A histidine in a surface loop, a residue able both to donate and to accept hydrogen bonds, marked the site addressed on the enamine deaminase RidA from Micrococcales. The binder was a nanobody of 119 residues, numbered here sequentially along its chain. All structures and effects on binding came from prediction, and none was measured.

Target sequence: MTTQRKTTTHINPPELHASPLFSWAVRVPAGFDTIHLGGHDGVGPDGAVVGPGMAEQTRQALANLRTTVEAAGAQVTDIVAWRILYVDGADLQEGVAAFGEFWPREAAPPAITVVKVLDVGPPGALVEIEAVAAVAP

Starting nanobody: EVQLVESGGGLVQPGGSLRLSCAASGFSFDWYSMSWVRQAPGKGLEWVSYISYDGSTTNYADSVKGRFTISRDNSKNTLYLQMNSLRAEDTASYYCARGGLLSGTKDVWGQGTLVTVSS

Here is the predicted structure of the unmutated complex.
């Protein structure tokens, strides 16, 4: 009996604009474990934001997300979708740059939603990141 | 200090050829889709061509298909437009523009280079 390892499929129609930061869709085959990663902000161990700037907060939020992903037994590259909430007035381009540094260039990127909001949870927070990971059996 | 600087424009006879260049600096060029957009005297902006961040996908306006070729050299941070079989209707200022990473909306523009096609 021959079996093949199931893998996710990243779908990027050539009719649509291309970006190294996201895929238009990700198909996850049956049997994968799904991990729902809650909102992560740019907070330090005391729960306070690490500074006033979008770049430093986004880097910290991504570091916190990595910590949670690894605690869940997964890798960052298992993320198949994420949602980025950013506060009105925050510098989106600094946030985008931090994501570009975070995601391995060789790995196909997840699906993404980016939404501007009036506020997120912690006082002074500019960004919140939630995600879904899918882990092969 | 994100910059796009076009060059290579000039006066050319109908049927002639020109190659435009757009030098990019101050950002990671190979992350961004790029476009050429032109503006004829007294007219609005007309999209001309698009190329994806890695060069794998190109698209053209119907008015230039078969005559213009967009390309990029990511090692030199440079975008190109090869224009062949030029017509009087191609007379315009030509701008390069950077597409945003999320939507592709053009968020950085050069100053333009003038192409005049005239006998």
């Amino acid at each position: 009996m021959t079996t093949q390892r199931k893998t996710t499929t990243h779908i990027n129609p050539p009719e649509l604009h291309a970006s190294p930061l996201f895929s238009w869709a990700v198909r996850v085959p049956a049997g994968f474990d799904t991990i729902h990663l809650g909102g992560h902000d740019g907070v330090g161990p005391d729960g306070a934001v690490v500074g006033p700037g979008m770049a430093e907060q986004t880097r910290q939020a991504l570091a916190n997300l990595r910590t949670t992903v690894e605690a869940a037994g997964a890798q960052v590259t298992d993320i198949v979708a994420w949602r980025i909430l950013y506060v009105d007035g925050a510098d989106l381009q600094e946030g985008v740059a931090a994501f570009g540094e975070f995601w391995p260039r060789e790995a196909a990127p997840p699906a993404i939603t980016v939404v501007k909001v009036l506020d997120v949870g912690p006082p002074g927070a500019l960004v919140e990141i939630e995600a879904v990971a899918a882990v092969a059996p | 200090e994100v910059q796009l600087v076009e060059s290579g424009g000039g006066l050319v006879q109908p049927g002639g050829s020109l190659r435009l260049s757009c030098a990019a600096s101050g950002f990671s060029f190979d992350w961004y889709s790029m476009s050429w957009v032109r503006q004829a005297p007294g007219k609005g902006l007309e999209w001309v061509s698009y190329i994806s961040y890695d060069g794998s996908t190109t698209n053209y306006a119907d008015s230039v298909k078969g005559r213009f070729t967009i390309s990029r050299d990511n090692s030199k941070n440079t975008l190109y437009l090869q224009m062949n079989s030029l017509r009087a209707e191609d007379t315009a200022s030509y701008y390069c523009a950077r597409g945003g990473l999320l939507s592709g909306t053009k968020d950085v523009w050069g100053q333009g280079t003038l192409v005049t096609v005239s006998s």

In the starting model, the nanobody's CDR2 and CDR3 met the target loop running from H17 to L21. CDR3 also reached the target's helical L92 and V96 and the strand residue V114, while CDR1 met target G100 and R105. Each variant was compared with the reference, the best design so far. Substituted positions always belong to the binder.

The first variant changed G to N at position 100 and G to P at position 104. Both CDR3 glycines had grazed target H17. The pair came out behind in the prediction, with no reliable placement on the target. Glycine permits backbone angles that other residues disfavor, so either substitution may have distorted the loop.

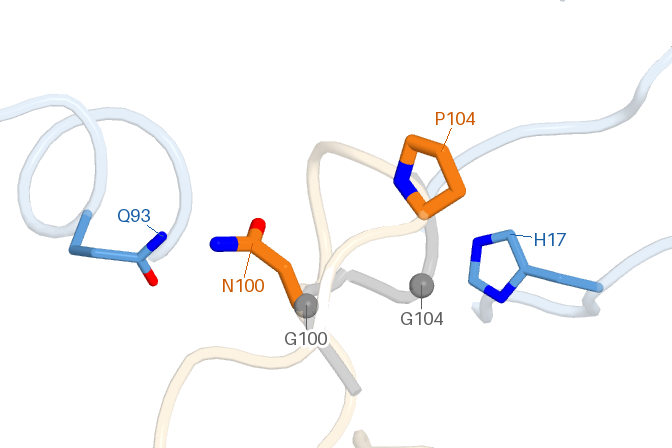
G to N at 100 and G to P at 104, overlaid on the reference pose near H17 and Q93, with old side chains gray, new ones orange and target residues blue. The close-ups each come from a single predicted structure, whose polar contacts are dashed; some don't hold up in repeat predictions, and the text doesn't count them.

The next changed Y to M at position 50 and Y to L at position 53, both in CDR2. Y50 had hydrogen-bonded to the backbone of target A18, and Y53 had rested against target A18, S19 and P20. This was a far poorer predicted binder, and its pose was uncertain. Two rings and their hydroxyls had gone at once, so the costs could not be separated.

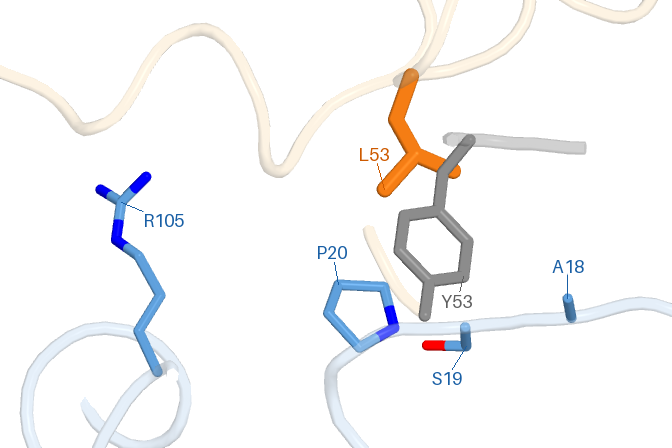
Y to L at 53, near target A18, S19, P20 and R105.

Y to L at position 53 was then paired with S to N at position 103, where the CDR3 serine had brushed target H17. The variant fell far behind in the prediction and could not be placed reliably. Suspicion rested on the substitution shared with the previous variant, although neither isolated it.

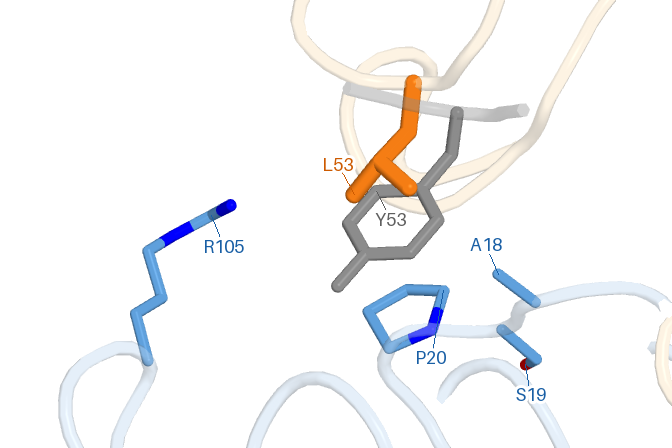
Y to L at 53, beside target A18, S19, P20 and R105.

G to Y at position 104 was tried alone, replacing a glycine at the fringe of target H17. Predicted binding was poorer, and no clear pose emerged. As with proline, the loop may have needed the small size or flexibility of glycine.

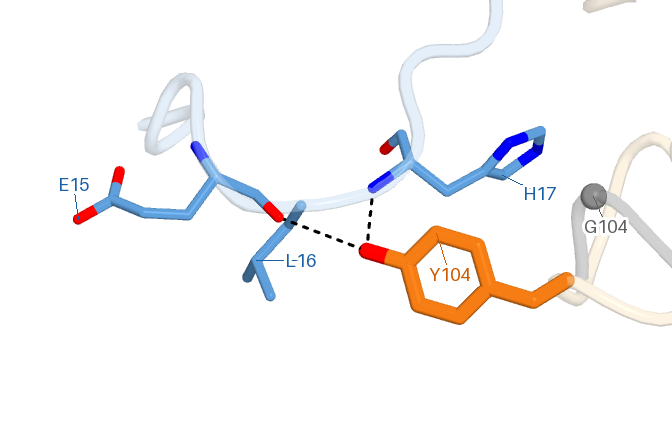
G to Y at 104, near target E15, L16 and H17.

Another variant combined Y to L at position 32 in CDR1 with R to A at position 98 at the base of CDR3. Neither original residue had touched the target consistently. The design came out far behind in the prediction, without a dependable pose. Target contacts did not explain this, though such residues often brace a nanobody's loops.

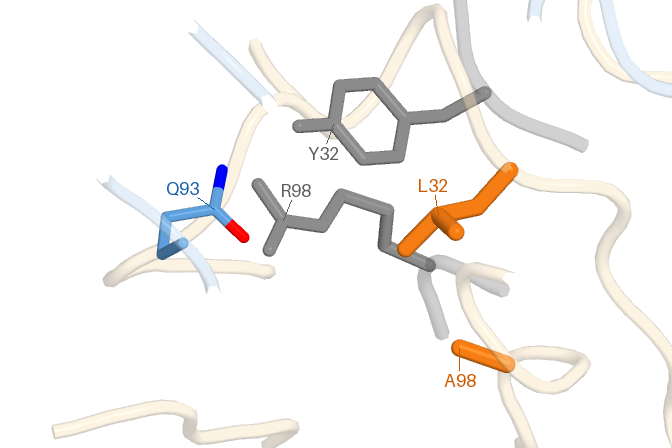
Y to L at 32 and R to A at 98, with target Q93.

W to F at position 31 came with Y to R at position 53. The CDR1 tryptophan had lain against target G100, and the tyrosine against target A18 to P20. The result was a much poorer predicted binder with no settled position. A smaller ring may have covered the helix less well, or arginine may have suited the loop poorly.

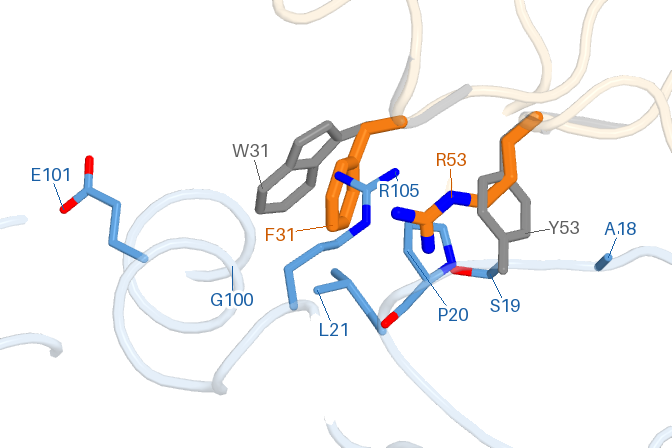
W to F at 31 and Y to R at 53, overlaid on the reference pose near target A18 to L21, G100 and R105.

The same contacts were at stake with W to P at position 31 and Y to E at position 53. This pair also finished far behind in the prediction and lacked a trustworthy pose. Both aromatic surfaces were lost, while proline constrained the backbone and glutamate brought charge to an uncharged patch. Any of these could have contributed.

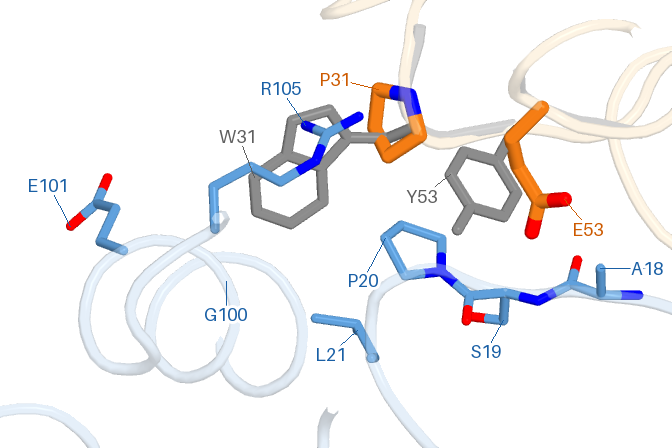
W to P at 31 and Y to E at 53, overlaid on the reference pose near target A18 to L21, G100 and R105.

The next variant changed S to A at position 56 in CDR2 and G to N at position 99 in CDR3, neither previously in regular contact with the target. It came out ahead in the prediction and became the reference, carrying both substitutions forward. A56 stayed clear of the target, N99 lightly touched target H17, and binder S33 gained a hydrogen bond to that histidine. A better polar fit around H17 was plausible, but neither substitution could be credited alone.

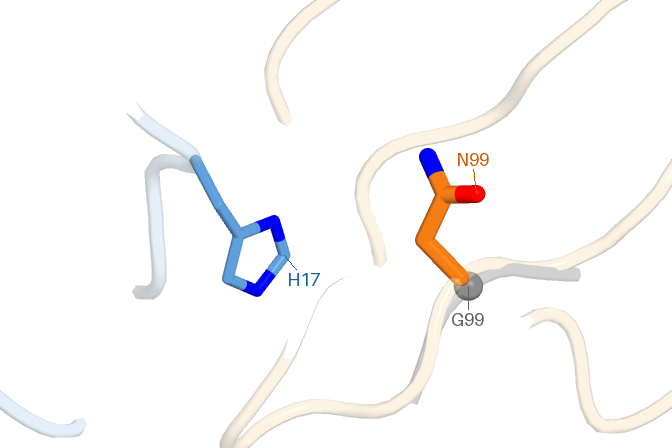
G to N at 99, beside target H17.

S to N at position 33 replaced the CDR1 serine that now bonded to target H17. It was a poorer predicted binder than the new reference. N33 bonded to the backbone of target A18, and binder L102 gained contact with target F22. However, binder Y50 lost its bond to A18, binder T57 its contact with target P14, and binder G100 its backbone bond to H17. The larger side chain apparently disturbed more than it added.

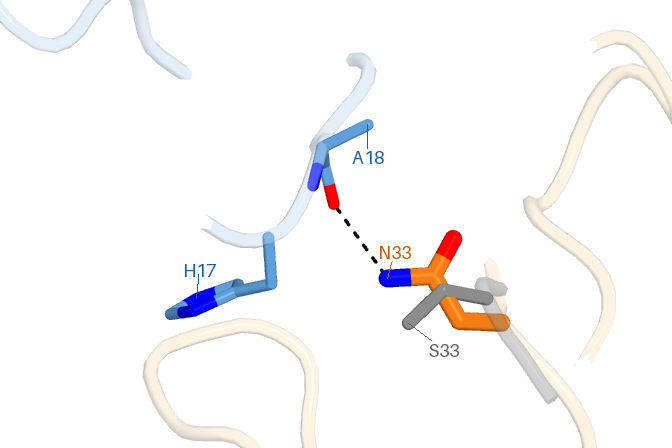
S to N at 33, near target H17 and A18.

Y to W at position 50 replaced a tyrosine that hydrogen-bonded to both target H17 and the A18 backbone. The prediction put it far behind, with no reliable pose. Tryptophan, though aromatic, is bulkier and lacks the hydroxyl, so it probably could not reproduce those bonds.

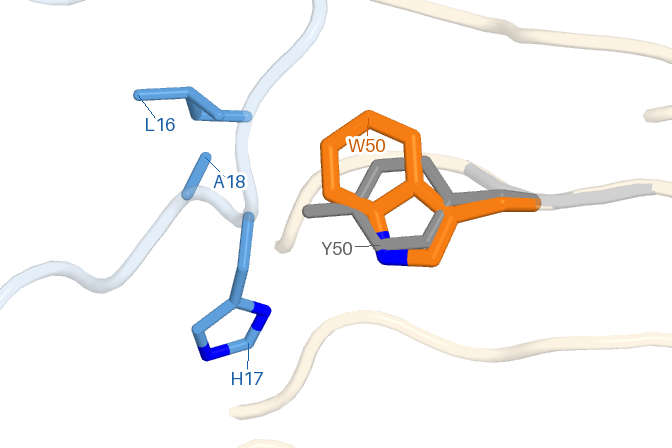
Y to W at 50, overlaid on the reference pose near target L16, H17 and A18.

D to E at position 30 was combined with D to N at position 107. In CDR1, D30 had formed a salt bridge and a backbone hydrogen bond with target R105, while D107 in CDR3 had skimmed target Q93. Predicted binding was far poorer and the placement uncertain. Glutamate kept the charge but may have held it too far out, although the second substitution confounded that reading.

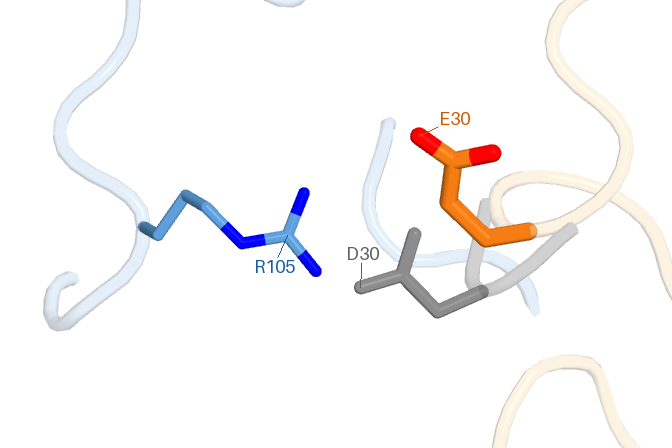
D to E at 30, beside target R105.

L to N at position 102 altered a CDR3 leucine nestled against target L92 and V114. The variant was a far poorer predicted binder and found no clear pose. An amide is costly to bury among hydrocarbon side chains, which probably explained the loss.

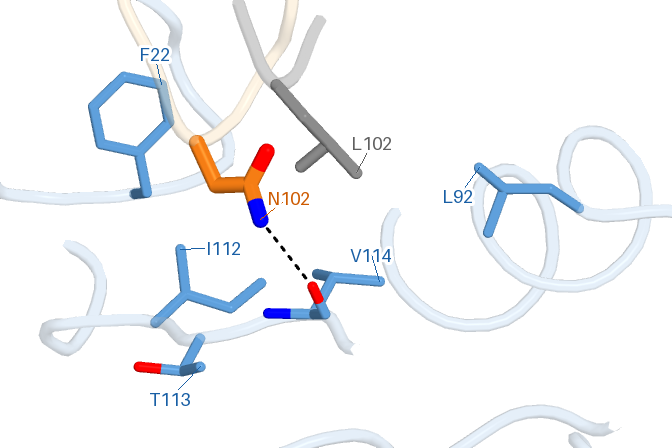
L to N at 102, near target F22, L92, I112 and V114.

L to I at position 102 put an isomer in place of that same leucine. It came out behind in the prediction. I102 still met target V114 but no longer L92. Isoleucine branches nearer the backbone, so shape seemed to matter as well as hydrophobicity.

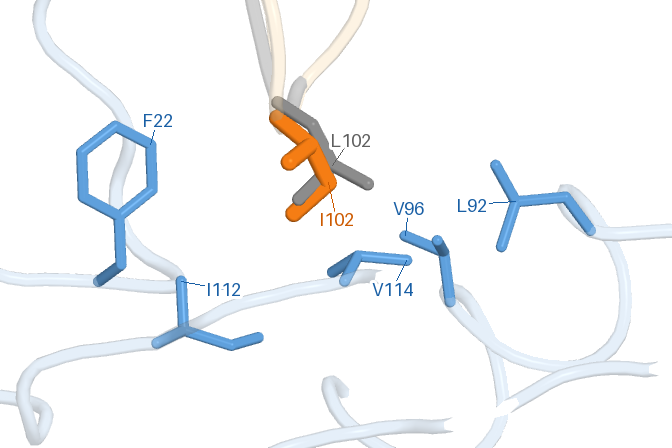
L to I at 102, near target F22, L92, V96, I112 and V114.

K to L at position 106 changed a CDR3 lysine that had made no lasting target contact. This variant came out far ahead in the prediction and became the reference. L106 made no lasting contact either, while binder S33 switched its hydrogen bond from target H17 to the A18 backbone. These contacts did not account for so large a gain. Leucine may have helped hold CDR3 in a favorable shape.

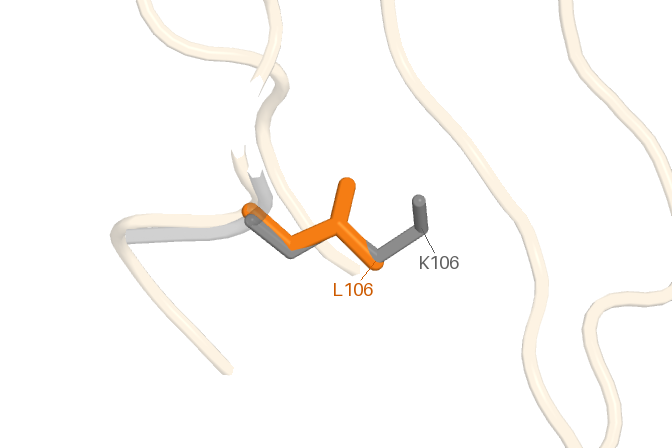
K to L at 106, with no target residue close enough to draw.

Y to M at position 53 changed only the tyrosine lying across target A18, S19 and P20. It was a far poorer predicted binder, with no dependable placement. Aromatic rings stack well against proline, and a need for that flat face would fit the leucine, arginine and glutamate variants too.

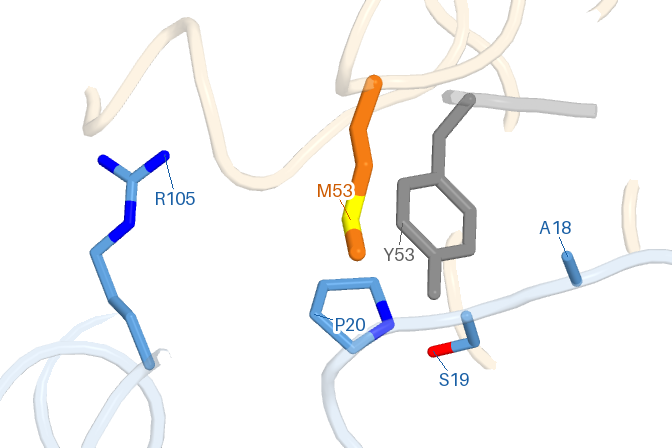
Y to M at 53, near target A18, S19, P20 and R105.

L to M at position 102 was paired with D to N at position 107. The leucine had touched target L92, V96 and V114, and the aspartate had grazed target Q93. The pair came out behind in the prediction. M102 kept V96 and reached target L21, F22 and I112 but left L92 and V114, while N107 had no consistent contact. Methionine may have fitted the patch less well, though its effect was not isolated.

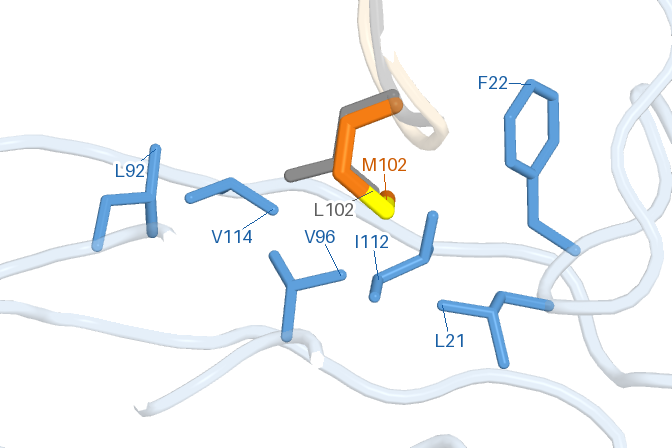
L to M at 102, near target L21, F22, L92, V96, I112 and V114.

The best design overall carried S to A at position 56, G to N at position 99 and K to L at position 106. It was a far better predicted binder than the start, with a moderately confident interface.

Final nanobody: EVQLVESGGGLVQPGGSLRLSCAASGFSFDWYSMSWVRQAPGKGLEWVSYISYDGATTNYADSVKGRFTISRDNSKNTLYLQMNSLRAEDTASYYCARNGLLSGTLDVWGQGTLVTVSS

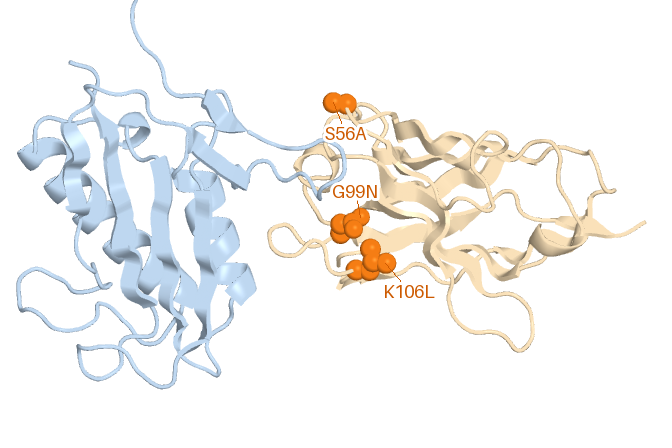
The final complex, with the target pale blue, the binder pale orange and side chains differing from the start as orange spheres.

For this target, the predictions favored precise hydrogen bonding to H17 and the A18 backbone, supplied by binder Y50, a small S33 and the backbone of G100. They favored tyrosine at binder position 53 across target A18 to P20, and leucine at 102 against target L92, V96 and V114. Binder L101, never varied, covered target P20, L21 and V96 and bonded through its backbone to S19. Binder W31 against target G100, and D30 at target R105, seemed worth keeping, though neither was changed alone.

The predictions disfavored extra bulk at binder positions 33, 50 and 104, loss of the ring at 53, and polarity or altered branching at 102. The predicted gains came from positions with little or no direct target contact, notably leucine at 106, while the main contacting side chains were left in place.